Researcher: Which surface does this nanobody cover on its target, an ASCH domain-containing protein from Aeromicrobium?

Target: MTFTLRAGDRVMVNGRLRNVTALDAVWAPRVRDRLVELARVRSTTTYGALKEDLGLPHPANGFGRILDLVAEDCRRRQEPRLDALVVTVEHDEVGAGHGEGAAAQREKVYAHWV

Starting nanobody: QVQLQESGGGLVQAGGSLRVSCAASGRILSASRVAWFRQAPGKEREFLAAMTYSGRTYYGDSVRGRFTISRDYAKNSVDLQLDGLRPEDTAVYYCAAGFNGFDAVDPSRYNYWGQGTQVTVSS

Modelled complex:
Amino acid sequence: MTFTLRAGDRVMVNGRLRNVTALDAVWAPRVRDRLVELARVRSTTTYGALKEDLGLPHPANGFGRILDLVAEDCRRRQEPRLDALVVTVEHDEVGAGHGEGAAAQREKVYAHWV
Amino acid sequence: QVQLQESGGGLVQAGGSLRVSCAASGRILSASRVAWFRQAPGKEREFLAAMTYSGRTYYGDSVRGRFTISRDYAKNSVDLQLDGLRPEDTAVYYCAAGFNGFDAVDPSRYNYWGQGTQVTVSS
């Protein structure tokens, strides 16, 4: 399935205006596809693991924009938020979509993709 | 849930070769790392080789130049080719998988393990 955002799109995600760059348009779909693979095995991941697995060029402070674009793609597809699978190294239940409902969101993701 | 199964073990004479394979009920090639370890009776598990999601490989010192890890996309498996086998290579060979980035040689970083396949090398 084709990623729903394209270079040049302007989107409001999590209270932030994101301009989709050419680099984002290359990498956000790849992050999405990796997160789907992990969803199918009921796994989580981290920024560091994704960077190593995929060779992401984005530094840590730019990764949040990629996760926002993935979350918006999920919203447009009416799918659970895949960015919930990205947790911090020391906090398994919290990732890019911080907050109390992250574990419940992950269970919705697993139910959708498993 | 990932369930791993090793195959290809057996009895072989010194100098011989075997190929052991690691397959999974899920997608083994989705793992961040797939690794082979071995354990002889009374010894600690020994790291042999690992392959990352991106295709990089790592080898333990004891197997340098003799063992080769590879993917088999047709079988959806990660294989270890064992060449130049010696009696001291006799062990149970284990496959392991991890889905988060980490140190490839540390067995505590792998959450999914197979049951093992016996490799016995006779003199």

Modeller: It covers two helical stretches and the loop between them. The target offers charged Arg34, Glu37, Arg40, Glu52 and Asp53 beside nonpolar Leu38 and Val41. Numbering is sequential along each chain, not by an antibody scheme. All structures and binding changes here are computed, not measured.

Researcher: True or false: the binder substitutions Tyr53Trp and Tyr112Ser weaken binding.

Modeller: True, predicted binding is far weaker. The binder's Tyr53, in CDR2, rests against target Arg34, Glu37 and Asp53 and hydrogen-bonds to Glu37, while Tyr112 in CDR3 only grazes target Val41. The variant has no reliable placement. Tryptophan is bulkier and lacks the hydroxyl, which may matter, but the substitutions cannot be separated.

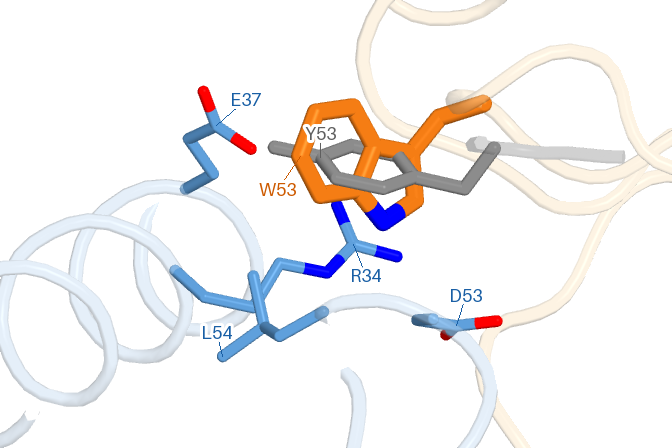
Tyr53Trp near target Arg34, Glu37 and Asp53, with the old side chain gray, the new one orange and the target blue. In every panel, a dashed line is a polar contact in that particular model; the text goes by what most predictions agree on, which may be fewer bonds.

Researcher: How does Ser32Arg with Asn100Arg compare with the running best, still the starting design?

Modeller: It outperforms it in predicted affinity and takes its place. In CDR1, Ser32 hydrogen-bonds to target Arg34 and Asp53; arginine instead lies against Ala49 and Asp53 and forms salt bridges with Glu52 and Asp53. A long, positive side chain plausibly suits that acidic patch. Position 100, in CDR3, brushes the target around Thr44 before and after. Elsewhere, binder Arg109 gains a salt bridge to target Asp92, while binder Phe99 loses touch with Leu38 and Ser43. Both substitutions carry forward, sharing the credit.

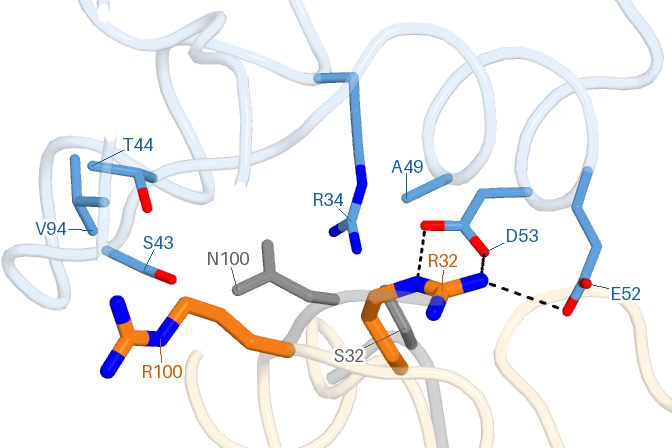
Ser32Arg and Asn100Arg with target Arg34, Thr44, Ala49, Glu52 and Asp53.

Researcher: Is the effect of Tyr53Phe with Tyr112Trp positive, negative or null?

Modeller: Strongly negative in the prediction, with no dependable pose. Phenylalanine keeps the ring of Tyr53 but cannot hydrogen-bond to target Glu37. That suggests the hydroxyl matters, though a larger ring at the lightly touching position 112 could also interfere.

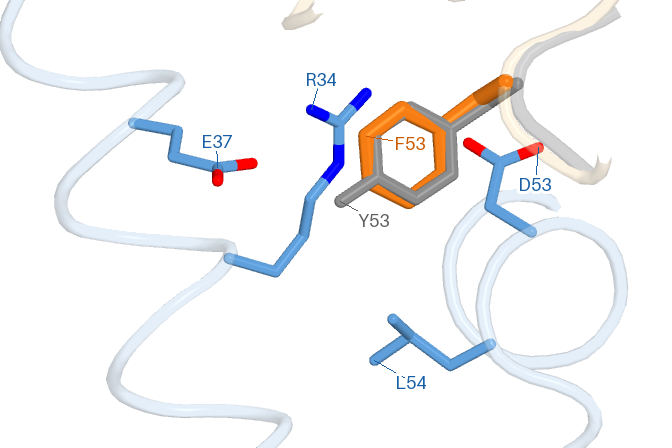
Tyr53Phe beside target Arg34, Glu37 and Asp53.

Researcher: How would you characterise the impact of Arg32Ala with Val105Ser on the bound state?

Modeller: It is predicted to be greatly destabilised, leaving the binder's position uncertain. Alanine cannot supply the salt bridges that Arg32 makes to target Glu52 and Asp53. Val105, in CDR3, has no lasting contact with the target, so position 32 is the likelier cause, although this trial cannot establish that.

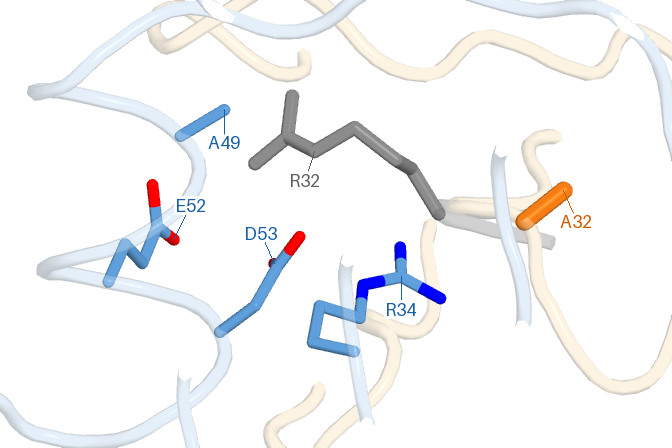
Arg32Ala with target Arg34, Ala49, Glu52 and Asp53.

Researcher: True or false: Arg27Asp with Tyr53Trp strengthens binding.

Modeller: False; modelled binding gets far weaker, and no convincing complex emerges. Binder Arg27, in CDR1, leans on target Arg40 and Val41. Aspartate would remove the like-charge pairing with Arg40, but it is much shorter and may give up that packing. Tyr53Trp also features in an earlier large loss, so the aspartate cannot be judged on its own.

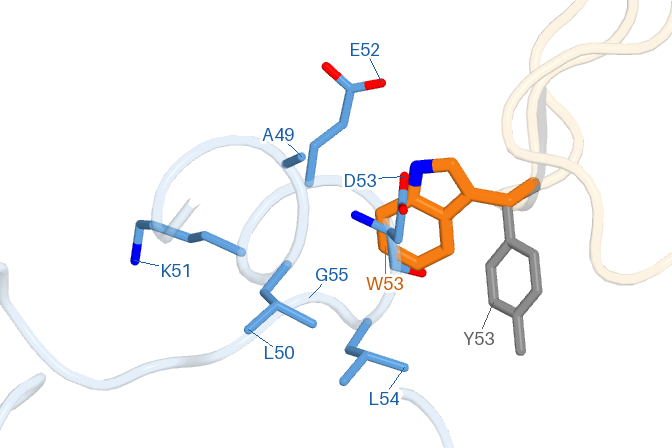
Tyr53Trp laid onto the earlier design's pose, near target Glu52, Asp53 and Leu54.

Researcher: True or false: Ser30Thr with Gly98Asn makes this a weaker binder.

Modeller: False, it is predicted to be stronger, and both substitutions enter the running best. At position 30 in CDR1, serine and threonine alike make a backbone hydrogen bond to target Arg34 and sit against Glu37. Position 98 in CDR3 makes no consistent contact with either residue in place. The contacts do not explain the gain; reduced loop flexibility is one possibility.

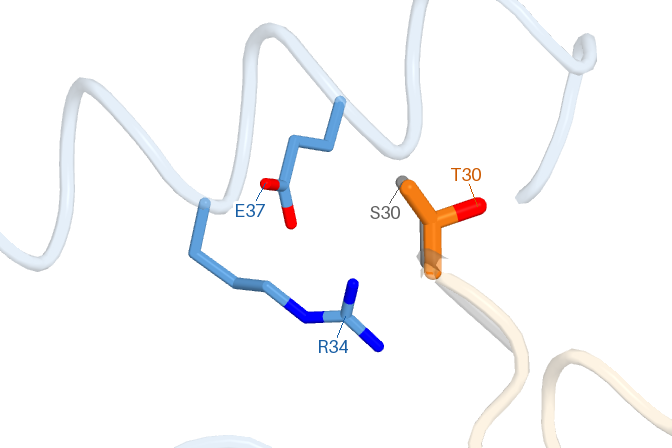
Ser30Thr next to target Arg34 and Glu37.

Researcher: How does Ala31Val with Phe99Lys compare with the running best?

Modeller: It falls far short in predicted affinity and finds no settled pose. Phe99, in CDR3, lies against target Val41, and lysine would bring a charge to that nonpolar contact. Ala31 has no regular contact with the target, but a branched valine could disturb CDR1 between positions that do. Either could be responsible.

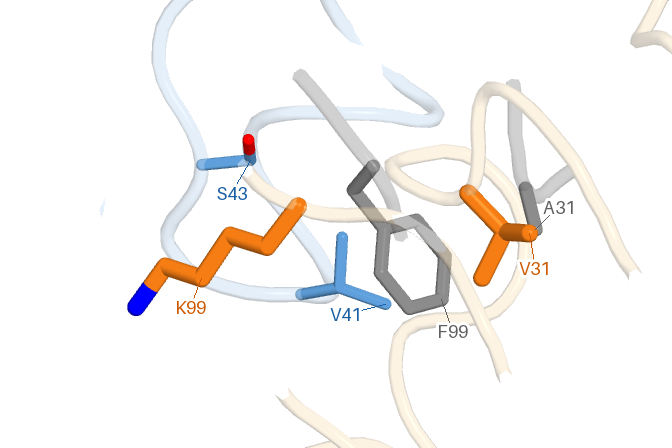
Phe99Lys and Ala31Val laid onto the earlier design's pose, with target Val41 and Ser43.

Researcher: Is the effect of Arg32Ala alone positive, negative or null?

Modeller: Negative, by a large predicted margin. This substitution is enough by itself to leave the binder without a reliable placement. Arg32 covers target Ala49 and pairs with Glu52 and Asp53, which apparently outweighs its closeness to the positive Arg34. Alanine offers neither those salt bridges nor the side-chain hydrogen bonds of the original serine.

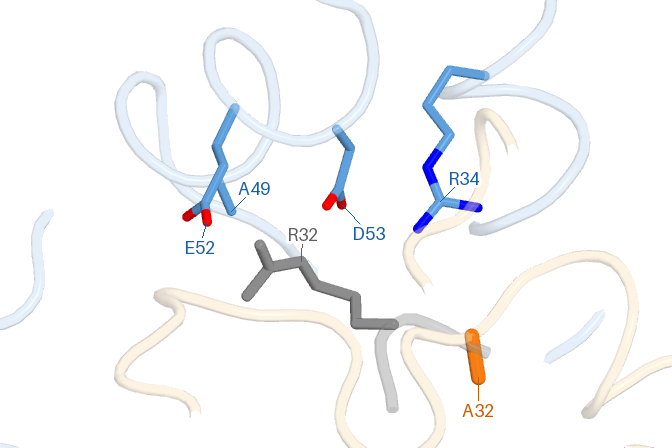
Arg32Ala among target Arg34, Ala49, Glu52 and Asp53.

Researcher: What do Arg32Gly and Arg100Lys together do to the bound state?

Modeller: They sharply destabilise the modelled complex, and no trustworthy pose remains. Glycine removes the side chain facing target Glu52 and Asp53, which could suffice, given the alanine result. In the running best, binder Arg100 hydrogen-bonds to target Thr44. Lysine keeps the charge with a different reach and geometry, but its own effect is hidden here.

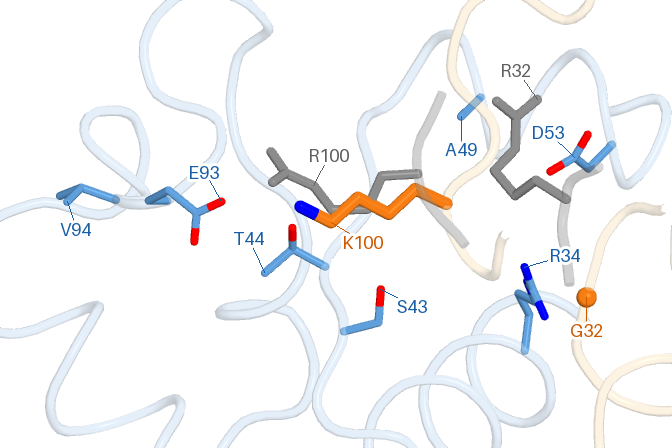
Arg100Lys and Arg32Gly with target Arg34, Thr44, Ala49 and Asp53.

Researcher: True or false: Thr30Ser with Arg32Ser strengthens binding.

Modeller: False; predicted binding gets weaker, though the binder stays docked. Ser30 keeps the contacts of threonine. Ser32 trades the salt bridges for hydrogen bonds to target Arg34 and Asp53, which may be why it supports a pose where alanine does not. In CDR3, Phe102 comes away from target Gly48 and Ala49, while Phe99 gains packing on Leu38 and Arg100 on Thr44. The lost salt bridges are a plausible cause, but they are not isolated.

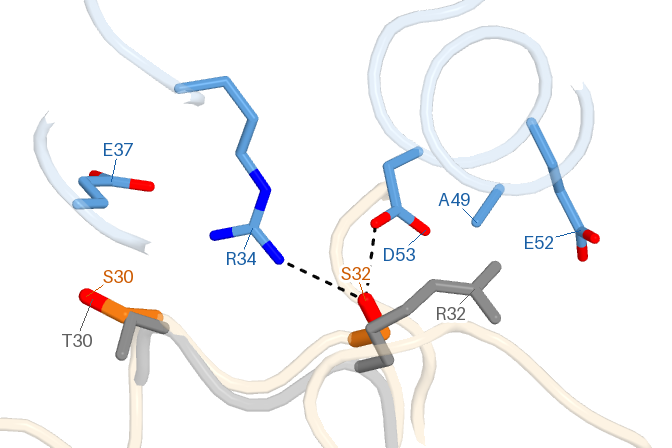
Arg32Ser and Thr30Ser with target Arg34, Glu37, Glu52 and Asp53.

Researcher: True or false: Tyr53Pro with Phe102His weakens binding.

Modeller: True, it is expected to be far weaker, with no clear docking position. Proline removes the ring and hydroxyl that Tyr53 presents to target Arg34, Glu37 and Asp53, and it constrains the backbone. Phe102 rests on target Gly48, Ala49 and Glu52, a partly nonpolar surface that may suit the more polar histidine less well. The blame cannot be divided.

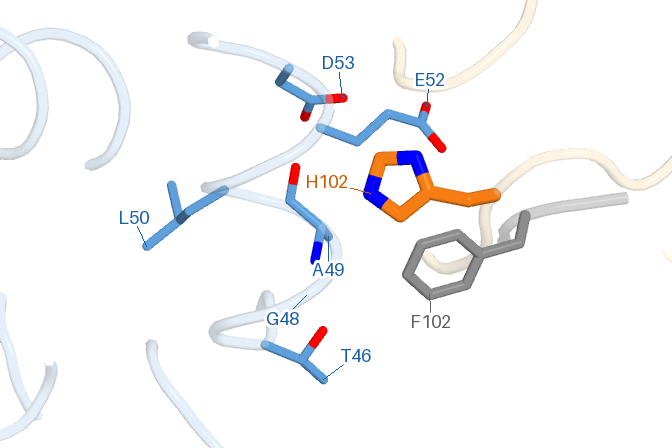
Phe102His laid onto the earlier design's pose, near target Gly48, Ala49 and Glu52.

Researcher: How does Thr30Ser with Arg100Pro compare with the running best?

Modeller: It falls well below it in computed affinity, and its pose is unresolved. Serine at position 30 keeps the contacts to target Arg34 and Glu37 in other designs, so suspicion falls on proline. It cannot make the hydrogen bond from Arg100 to target Thr44, and it may bend CDR3 out of shape.

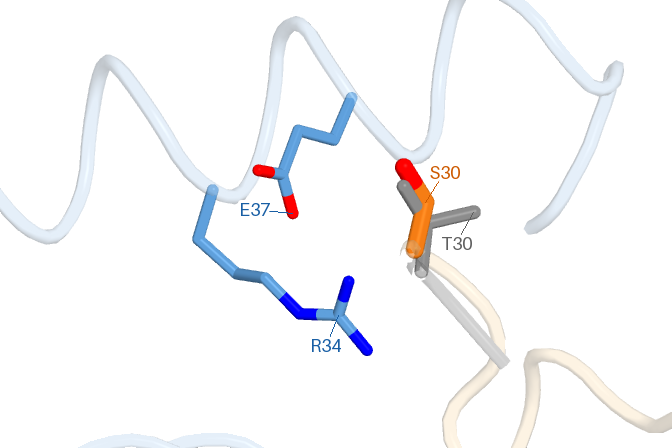
Thr30Ser beside target Arg34 and Glu37.

Researcher: Is the effect of Tyr53Glu with Ser54His positive, negative or null?

Modeller: Heavily negative, as modelled, with no credible placement. Glutamate replaces the aromatic contact of Tyr53 with a negative charge near target Glu37 and Asp53, where repulsion is likely. Its CDR2 neighbour Ser54 only skims target Glu52 and Asp53, and histidine adds bulk there, so it may contribute too.

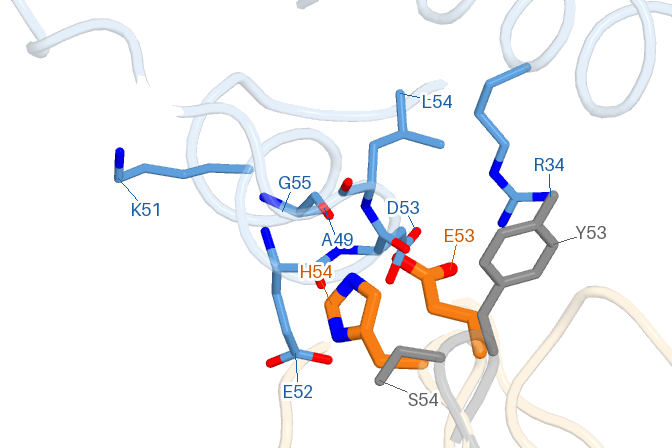
Tyr53Glu and Ser54His laid onto the earlier design's pose, with target Arg34, Glu52 and Asp53.

Researcher: How would you characterise the impact of Phe99Trp on the bound state?

Modeller: It is stabilised in the prediction, and this variant becomes the running best. Phenylalanine reaches target Val41, whereas tryptophan spans both Leu38 and Val41. The gain belongs to this one substitution, probably because the larger ring buries more of the nonpolar patch.

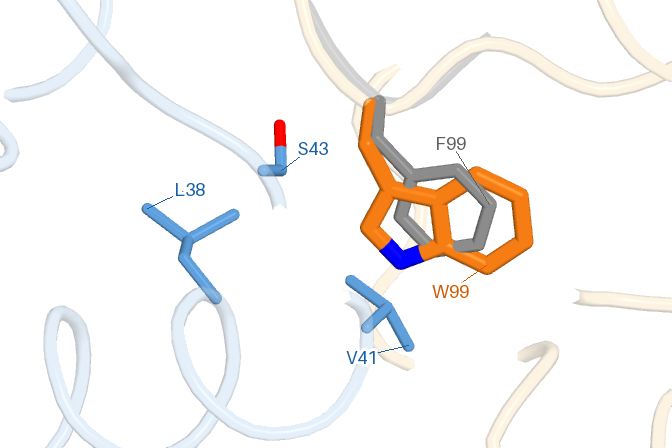
Phe99Trp with target Leu38, Val41 and Ser43.

Researcher: True or false: Arg32Ser with Phe102Tyr strengthens binding.

Modeller: False; it is predicted to weaken. Ser32 again hydrogen-bonds to target Arg34 and Asp53 in place of the salt bridges, and Tyr102 does not maintain the packing of phenylalanine on Gly48 and Ala49. Binder Arg33 gains a salt bridge to Asp53 and Arg100 settles against Thr44, apparently without making up the difference. Phe102 also lifts away in the earlier Arg32Ser variant, so the added hydroxyl need not be the cause.

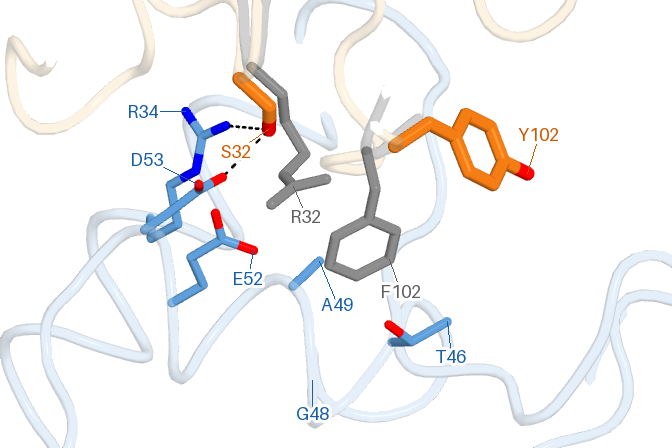
Arg32Ser and Phe102Tyr with target Arg34, Gly48, Ala49, Glu52 and Asp53.

Researcher: True or false: Thr30Glu makes this a weaker binder.

Modeller: True, far weaker by prediction, and the pose becomes unreliable. Thr30 sits against target Glu37 and makes a backbone hydrogen bond to Arg34. A longer, negative side chain probably crowds and repels Glu37, whereas small, neutral serine and threonine both fit.

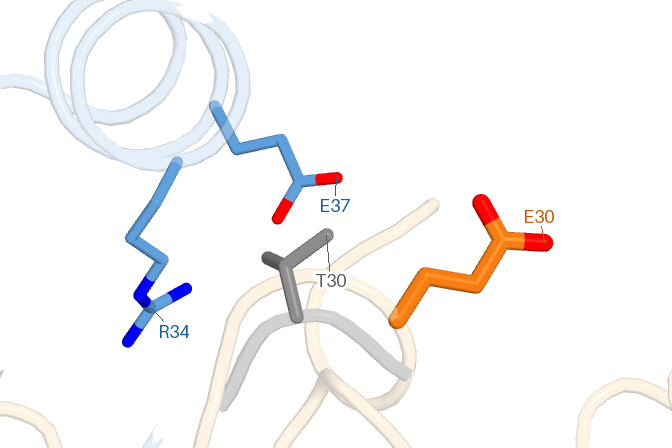
Thr30Glu near target Arg34 and Glu37.

Researcher: Which design is best overall?

Modeller: The one carrying Ser30Thr, Ser32Arg, Gly98Asn, Phe99Trp and Asn100Arg. Its predicted binding is far better than that of the start, and its interface is modelled with confidence.

Final nanobody: QVQLQESGGGLVQAGGSLRVSCAASGRILTARRVAWFRQAPGKEREFLAAMTYSGRTYYGDSVRGRFTISRDYAKNSVDLQLDGLRPEDTAVYYCAANWRGFDAVDPSRYNYWGQGTQVTVSS

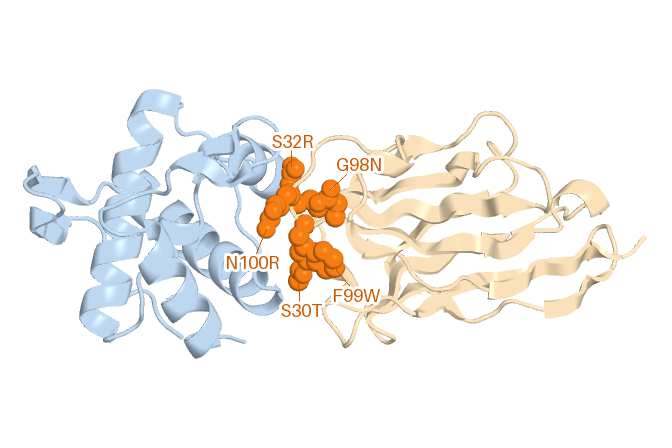
The whole final complex, with the target pale blue, the binder pale orange and side chains that differ from the start as orange spheres.

Researcher: What does this target want from a binder?

Modeller: The predictions favor positive charge facing target Glu52 and Asp53, supplied by binder Arg32 with support from Arg33. They favor a large aromatic at binder position 99, with tryptophan covering target Leu38 and Val41, and a small neutral residue at position 30, beside target Arg34 and Glu37.

They also favor keeping binder Tyr53 for its ring and its hydrogen bond to target Glu37, Arg100 against Thr44, and Phe102 over Gly48 and Ala49, although none of these is changed alone. Binder Gln1, Val2 and Arg27 complete the interface around target Arg40 to Arg42. The clearest things to avoid are alanine at position 32 and glutamate at position 30. Paired substitutions also caution against replacing Tyr53, putting lysine at position 99, or introducing proline at contact positions in the binding loops.